The starting design is a 72-residue minibinder that lays four strands and its C-terminal loop against a bacterial 2,3-diphosphoglycerate-dependent phosphoglycerate mutase. Every structure and every statement about binding here comes from computation, not measurement.

Target sequence: MTIELYLIRHGIAAEPEAYTNDEERPLTSKGHQKTTKVGKQLRDKGLHFDLILTSPLVRARETAAILQQIGLGSQVEDFPSLAPEGNIQTWVTWLQERQEYSTGNECLALVGHQPDLANWAETLVWGEAQNKLILKKAGVIGLILPERGTPIGYSQLFLLTSPKWLI

Starting design: MEEFDDLLLPLPEGNVVNIEGDPRANKVYAGFPHGGKDYDAEVTPEEGEEMLKLEDDPEALLKWLLERAFPS

This is the structural model for those sequences.
């Protein structure tokens, strides 16, 4: 049984001039448009997410909502550890509990932020963050996770792409 | 605006700034890492031209960007 993991960075967000609370800054119109185009390309390539986990920040939630609206996945859930500076180990524990009840192949999406998503990807592949991967807004990382045991250091990167290459 | 079509310019310590224009909004967006975090700047096309003049001076470019930056 295989788990494919897609890490997706939120789209371009509004600058803070009108928002005193960073967590509530929404996507810009360009952020919406680019995210929609990326999502449609993923969908047209046959991708479907069994579950979309998102940072609770508005810009991430709006990104996840776009993916849901265009048909990439029907289930979207907030996952607080996807907020900036969140702890990957909380997500690893969640994943391992989910794998105990897995009935087949699964495709998961995580919507979040930089540098956190790139650091998580590097941690999953090499065991530690290296600050080497560049994940642009509305960009995508794809990983194959191990069927069992810790994914940290045992996952394989198969995709790192920006919107420019995808749309 | 084509000069701002997904342009990458060097910053110190092997980092880059990604620059992208939005002609409909008449804005230029810059995204870059600094101090373990990611930042954005949103500037006018005129300010974008000022930024491009710094393309050969990574330290000055980073300073210019930080003066206008907010967290991504």
């Amino acid at each position: 049984m295989t788990i494919e993991l897609y890490l997706i960075r939120h789209g371009i967000a509004a600058e803070p001039e009108a928002y005193t609370n960073d967590e509530e800054r929404p996507l810009t119109s360009k952020g919406h448009q680019k995210t929609t185009k990326v999502g449609k390309q993923l969908r047209d390539k046959g991708l479907h997410f069994d579950l979309i986990l998102t940072s609770p920040l508005v810009r991430a939630r709006e990104t996840a909502a776009i993916l849901q609206q265009i048909g990439l996945g029907s289930q979207v859930e907030d996952f607080p550890s996807l907020a900036p500076e969140g702890n990957i180990q909380t997500w690893v524990t969640w994943l391992q509990e989910r794998q105990e009840y897995s009935t087949g192949n699964e495709c998961l999406a995580l919507v979040g932020h930089q540098p956190d998503l790139a650091n998580w990807a590097e941690t999953l592949v090499w065991g530690e963050a290296q600050n080497k991967l560049i994940l642009k807004k509305a960009g995508v990382i794809g990983l194959i996770l191990p069927e069992r045991g810790t994914p940290i250091g045992y996952s394989q990167l198969f995709l790192l792409t920006s919107p420019k290459w995808l749309i | 605006m084509e000069e701002f079509d997904d342009l990458l310019l060097p910053l110190p310590e092997g980092n880059v700034v990604n620059i992208e224009g939005d002609p409909r909004a008449n804005k230029v967006y810059a995204g870059f890492p600094h101090g373990g975090k990611d930042y954005d700047a949103e500037v006018t096309p005129e300010e974008g031209e000022e930024m491009l003049k710094l393309e050969d001076d990574p330290e000055a470019l980073l300073k210019w960007l930080l003066e206008r930056a907010f967290p991504s």

The site is rich in charged residues. Binder D6, E20, D38 and D40 form salt bridges with target lysines and an arginine, while binder K37 pairs with target E85. At the end of the binder chain, F70, P71 and S72 gather around target R25. This design is the first baseline, and any design that outranks the baseline takes its place.

## Design 1: D22T

Binder D22, on the second strand, rests against target K30. What happens when threonine replaces it?

Prediction: The replacement is predicted to impair binding, and the binder can no longer be placed reliably. Aspartate may offer a useful negative charge near the lysine even without a salt bridge.

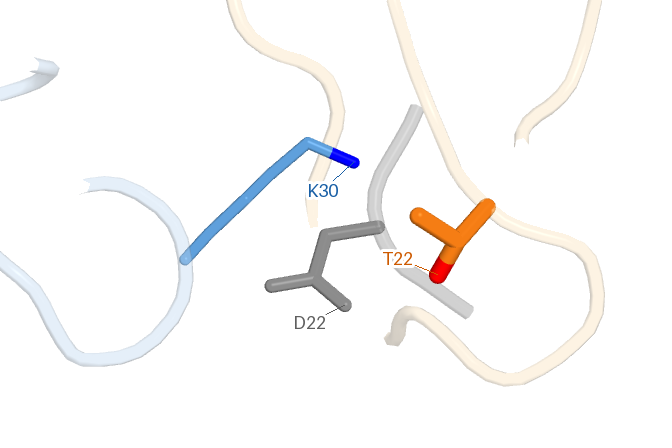
D22T is overlaid on the baseline pose beside target K30, with the old side chain gray, the new one orange and target residues blue. In every panel, a dashed line is a polar contact in that particular model; the discussion ignores those that don't recur across predictions.

## Design 2: S72V

The binder's last residue, S72, hydrogen-bonds through its backbone to target R25 and R59. How does valine fare there?

Prediction: Predicted affinity decreases, and the pose becomes uncertain. Valine has the same backbone atoms, so its branched, nonpolar side chain may be a poor fit among the arginines.

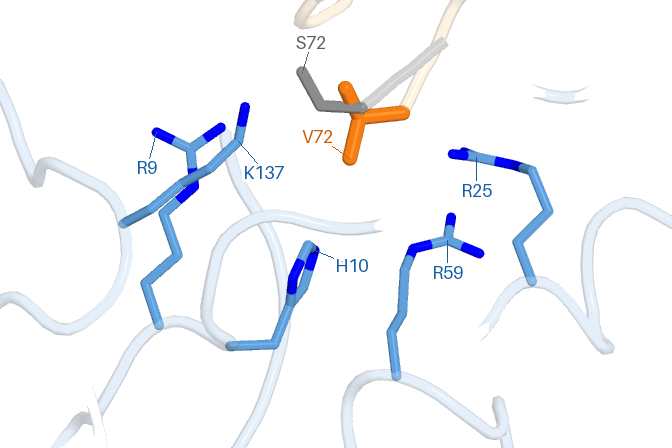
S72V is overlaid on the baseline pose among target R9, H10, R25, R59 and K137.

## Design 3: G21F and F70L

Binder G21, on the second strand, makes a backbone hydrogen bond to target K30, and loop residue F70 lies against target E15, P16 and R25. What follows from phenylalanine at 21 and leucine at 70?

Prediction: The predicted effect is negative, with no dependable bound arrangement. Crowding at 21 or loss of the flat ring at 70 could be responsible, but the pair cannot be separated.

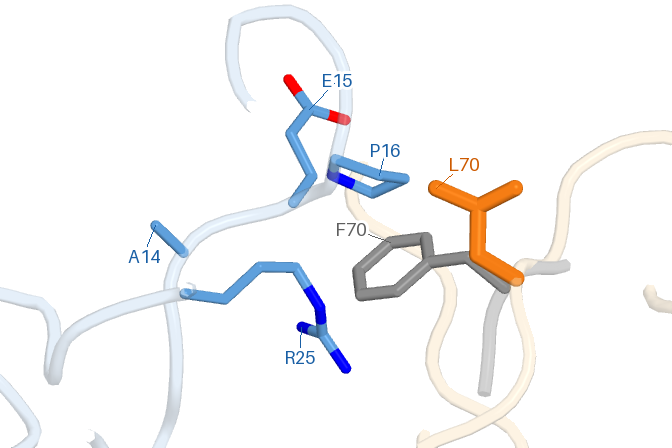
F70L is overlaid on the baseline pose near target A14, E15, P16 and R25.

## Design 4: G31D and P71Y

Binder G31, on the third strand, has no lasting contact with the target, while the backbone of loop residue P71 hydrogen-bonds to target R25. What do aspartate at 31 and tyrosine at 71 do together?

Prediction: Predicted affinity increases greatly. D31 forms a salt bridge with target R9, Y71 keeps the backbone bond, and binder S72 gains a hydrogen bond to R9. The new bonds to this arginine are a plausible cause, though neither replacement can take sole credit. Both enter the baseline.

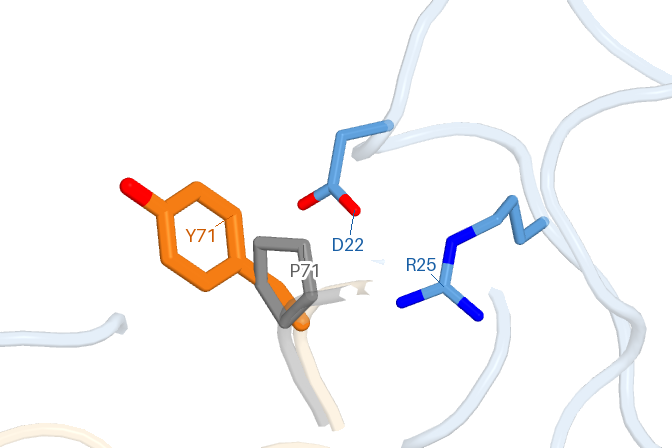
P71Y is shown with target D22 and R25.

## Design 5: D38F

On the fourth strand, binder D38 forms a salt bridge with target R9 and touches Q114. What comes of trading its charge for a phenylalanine ring?

Prediction: The trade is predicted to improve binding, and D38F is carried forward. F38 gives up the salt bridge and lies against target Q114 and P115. Proline offers a nonpolar surface that suits an aromatic ring, and with binder D31 already paired to R9, a second acid may be dispensable.

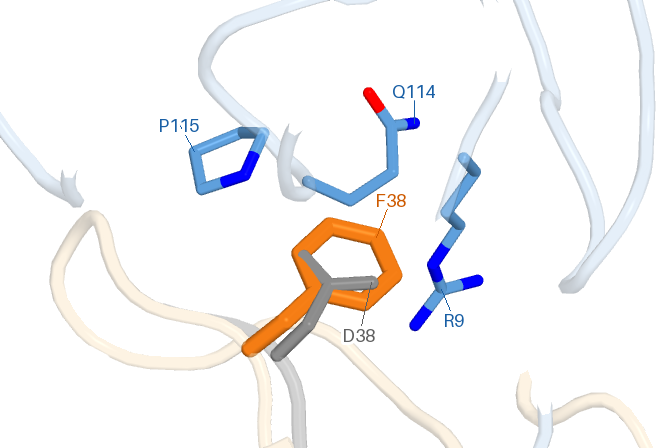
D38F appears beside target R9, Q114 and P115.

## Design 6: E20W and F38W

Binder E20, on the second strand, forms salt bridges with target K30 and K34, and binder F38 covers target Q114 and P115. What if both become tryptophan?

Prediction: The predicted effect is strongly negative, and no reliable pose emerges. Tryptophan cannot supply the charge at 20 and may be too bulky at 38. Either or both could matter.

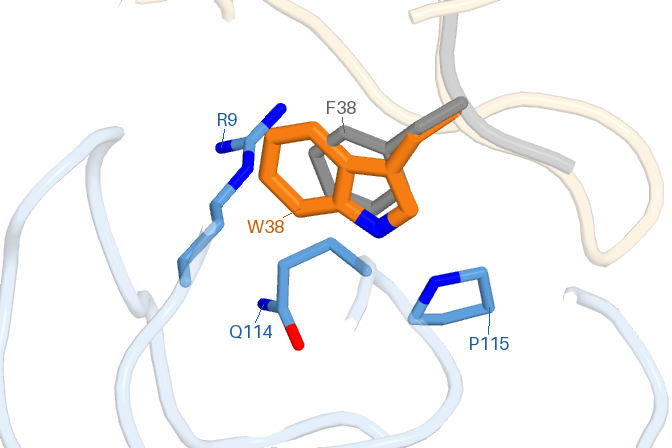
F38W is shown with target R9, Q114 and P115.

## Design 7: D40M

Binder D40, on the fourth strand, pairs with target K137. How does methionine, flexible and nonpolar, compare?

Prediction: Predicted affinity decreases sharply, leaving the binder's placement unresolved. The likely cost is the salt bridge, which an uncharged side chain cannot make.

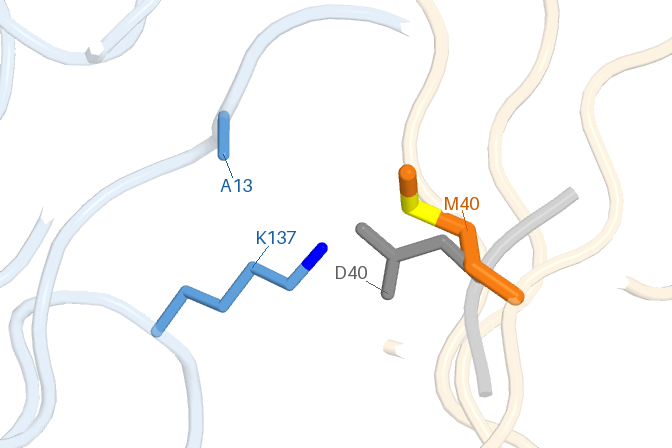
D40M appears near target A13 and K137.

## Design 8: S72A

In the baseline, binder S72 hydrogen-bonds to target R9 and, through its backbone, to R25 and R59. What does removing its hydroxyl to leave alanine do?

Prediction: This is predicted to impair binding. Of those bonds, A72 keeps only the one to R59. Together with the valine result, this suggests that a small polar side chain suits these arginine-rich surroundings.

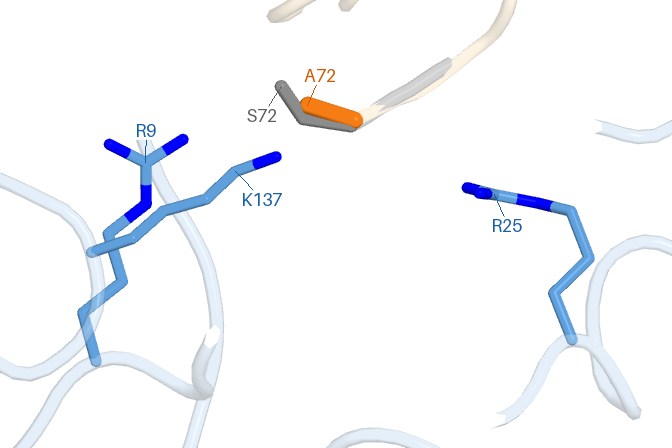
S72A is shown with target R9, R25 and K137.

## Design 9: F70Y

The ring of binder F70 sits against target E15, P16 and R25. Does adding a hydroxyl to make tyrosine matter?

Prediction: The predicted effect is about neutral, and the baseline keeps F70. Y70 touches the same residues, so the ring that both side chains share probably does the work.

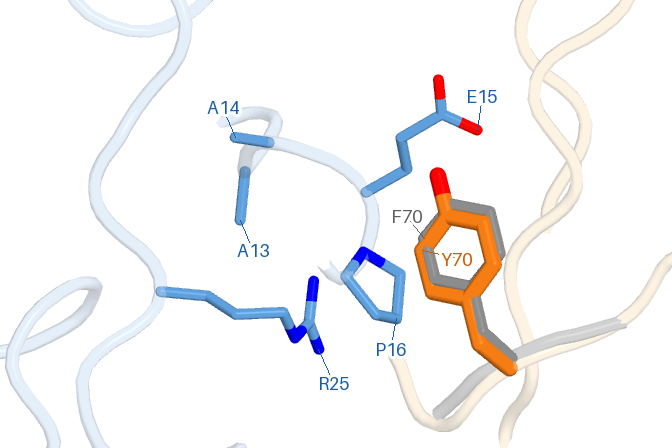
F70Y appears alongside target A13, A14, E15, P16 and R25.

## Design 10: N18W

Binder N18, on the second strand, leans on target K136 and hydrogen-bonds to it. What does the much broader surface of tryptophan bring?

Prediction: A large decrease in predicted affinity follows. W18 touches target I134, K136 and S162, and binder F4 reaches target W165. However, the hydrogen bond disappears, as do the salt bridges from binder D6 to target K136 and from binder E20 to target K30. The bulky ring may shift the binder, gaining surface contact at the expense of more valuable polar pairs.

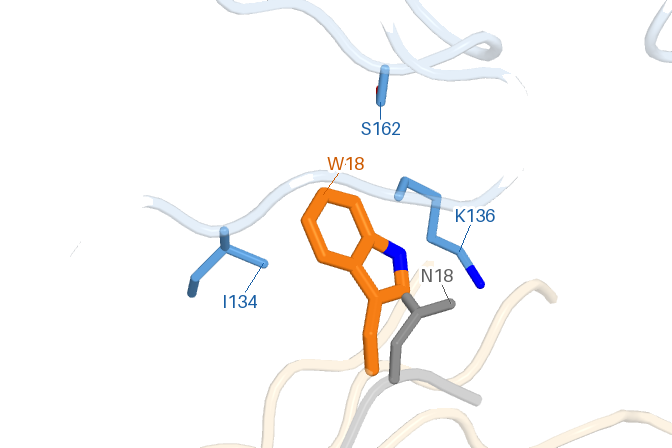
N18W is shown with target I134, K136 and S162.

## Design 11: D40N

Asparagine has nearly the shape of aspartate but no charge. How does it serve in place of binder D40, the partner of target K137?

Prediction: It is predicted to impair binding severely, and no trustworthy pose is found. Since both methionine and this close mimic fall far short, the negative charge itself appears to be what counts.

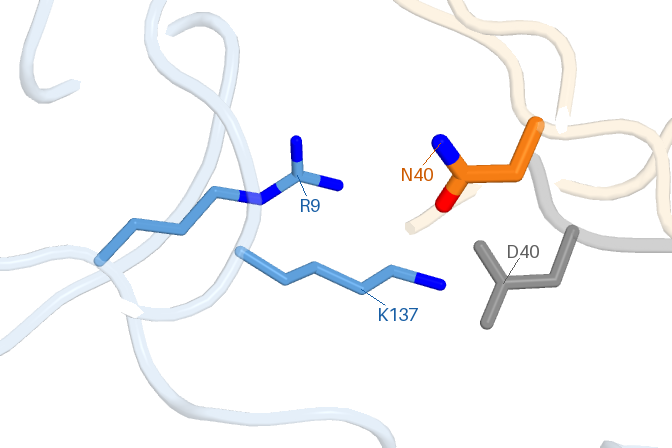
D40N appears near target R9 and K137.

## Design 12: K37Q and E42D

On the fourth strand, binder K37 forms a salt bridge with target E85, while binder E42 touches the like-charged target E15. What results from glutamine at 37 and the shorter aspartate at 42?

Prediction: Together they have a strongly negative predicted effect. Q37 makes only a hydrogen bond to E85, and D42 stays close to E15. Binder D6 and K27 gain salt bridges to target K164 and E15 respectively, but binder E20 and Y29 no longer rest on target K30. The lost charge at 37 is a suspect, though this design does not isolate it.

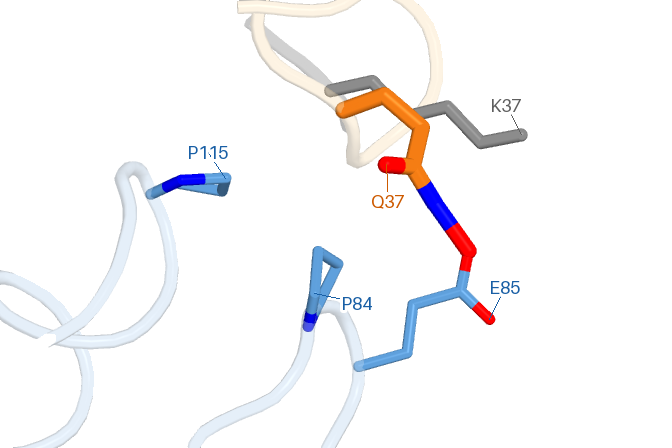
K37Q is shown with target P84, E85 and P115.

## Design 13: K37H

What if binder K37, opposite target E85, becomes histidine and nothing else changes?

Prediction: Predicted affinity decreases steeply. H37 hydrogen-bonds to E85, and binder L8 meets target I134, but binder N18 loses its hydrogen bond to target K136 and binder E20 lets go of target K30. Histidine is shorter than lysine and mostly neutral, so, as with glutamine, a hydrogen bond seems a poor substitute for the salt bridge.

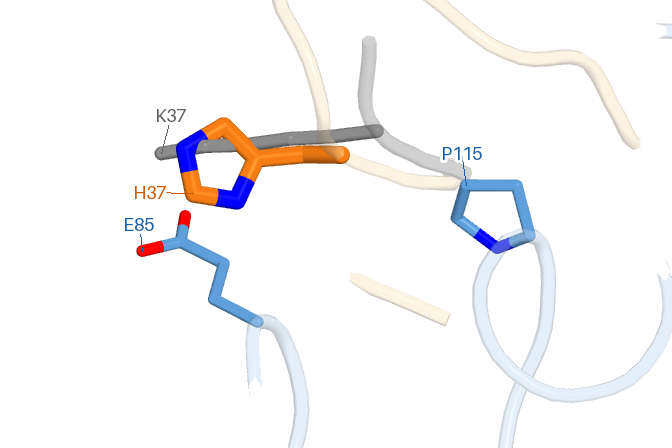
K37H appears beside target E85 and P115.

## Design 14: E20F and R24E

Binder E20 pairs with target K30 and K34, and binder R24, in a loop, hydrogen-bonds to target Q33. How do phenylalanine at 20 and glutamate at 24 fare together?

Prediction: The pair is predicted to impair binding. F20 contacts target I12 instead of the lysines, and E24 has no stable partner. Binder G21 loses its backbone bond to K30 and binder Y29 leaves I12 and K30, although binder K27 gains a salt bridge to target E15. A loosened hold around K30 may explain the result.

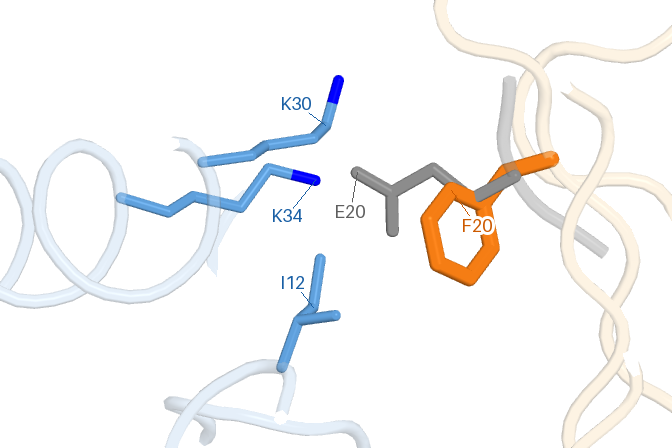
E20F is shown with target I12, K30 and K34.

## Design 15: R24E

Now binder R24, with its hydrogen bond to target Q33, becomes glutamate while binder E20 stays. What does the charge reversal do alone?

Prediction: The predicted effect is positive, and R24E joins the baseline. E24 only grazes Q33, so direct contacts do not explain the gain. An acid may simply be more comfortable than arginine near target K30 and K34. The result also points to E20F as the liability in the previous design.

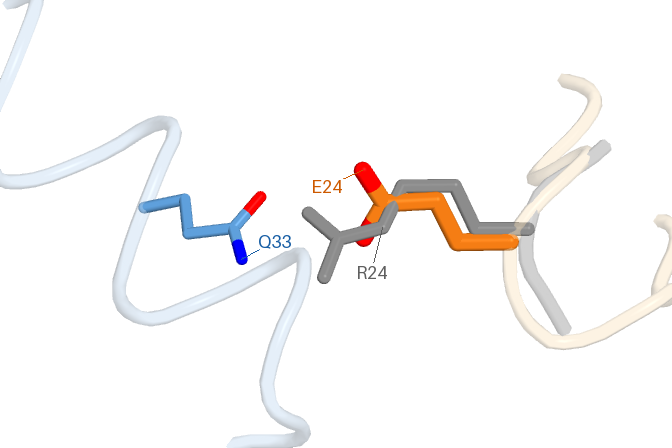
R24E appears with target Q33.

## Design 16: F38L

Binder F38 lies against target Q114 and P115. What happens with leucine, also nonpolar but smaller?

Prediction: Leucine is predicted to impair binding greatly. L38 touches the same residues, so the contacts alone do not account for the drop. A flat ring may cover this surface more closely than a branched chain can.

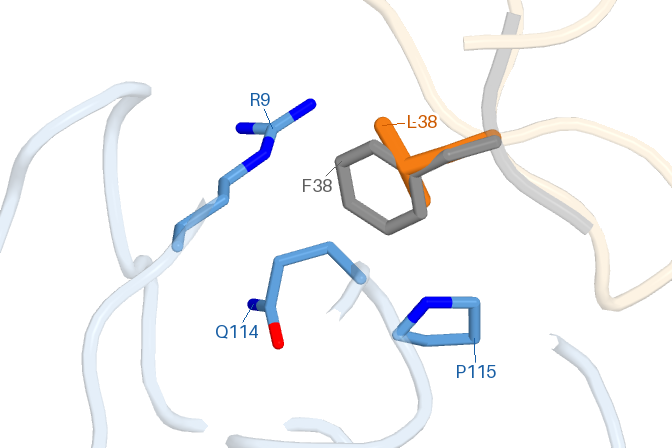
F38L is shown with target R9, Q114 and P115.

## Design 17: D31P

Binder D31 pairs with target R9 and also touches K137. How does proline behave at this strand position?

Prediction: Predicted affinity decreases by a wide margin, and the bound arrangement is uncertain. Proline removes both the charge and a backbone hydrogen-bond donor, so it may cost the salt bridge and distort the strand as well.

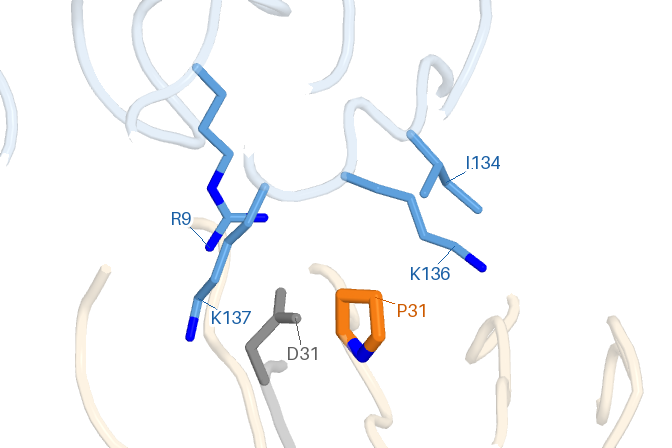
D31P appears among target R9, I134, K136 and K137.

## Design 18: F70Y

With E24 now in the baseline, binder F70 still rests against target E15, P16 and R25. How does tyrosine compare in this setting?

Prediction: Predicted affinity is essentially unchanged, and F70 stays. Y70 again keeps the same neighbours, which suggests that either ring serves.

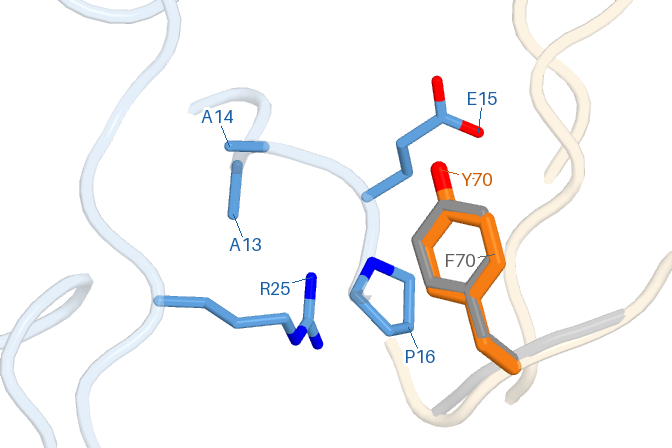
F70Y is shown with target A13, A14, E15, P16 and R25.

## What the target asks of a binder

The best of the series is design 15, which carries R24E, G31D, D38F and P71Y. Its predicted binding is far better than that of the start, and its interface is modelled with confidence.

Final design: MEEFDDLLLPLPEGNVVNIEGDPEANKVYADFPHGGKFYDAEVTPEEGEEMLKLEDDPEALLKWLLERAFYS

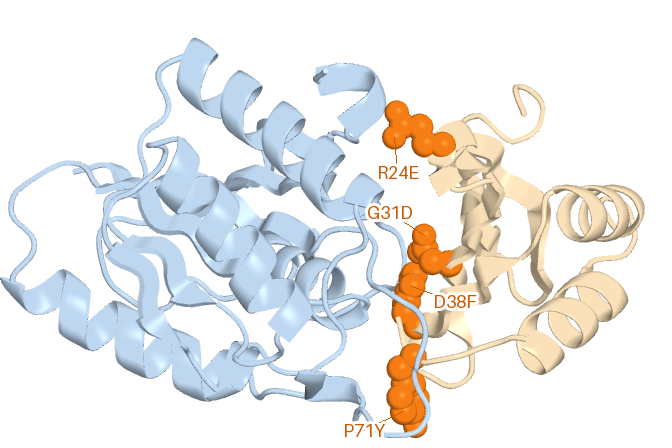
The final complex shows the target in pale blue and the binder in pale orange, with side chains that differ from the start as orange spheres.

The predictions favor a binder that answers the target's charges. That means acids at binder positions 20, 31 and 40, facing target K30 and K34, R9, and K137 respectively, and lysine at 37 facing target E85. Binder D6 and N18 hold target K136, while binder G21 and D22 sit against target K30. At binder position 24, glutamate is preferred to arginine.

They also favor aromatic rings in particular places: phenylalanine at 38 against target Q114 and P115, and phenylalanine or tyrosine at 70 against target E15, P16 and R25. Binder Y71 touches target D22 in the final complex, though its own contribution is untested. At 72, serine is preferred to alanine or valine.

The predictions argue against neutralizing binder positions 37 or 40, and against tryptophan at 18, proline at 31 or leucine at 38. Large aromatics at 20 also look unfavorable, though they appear only in paired replacements. On this target, added nonpolar contact seems to help when the surrounding charge pairs stay in place.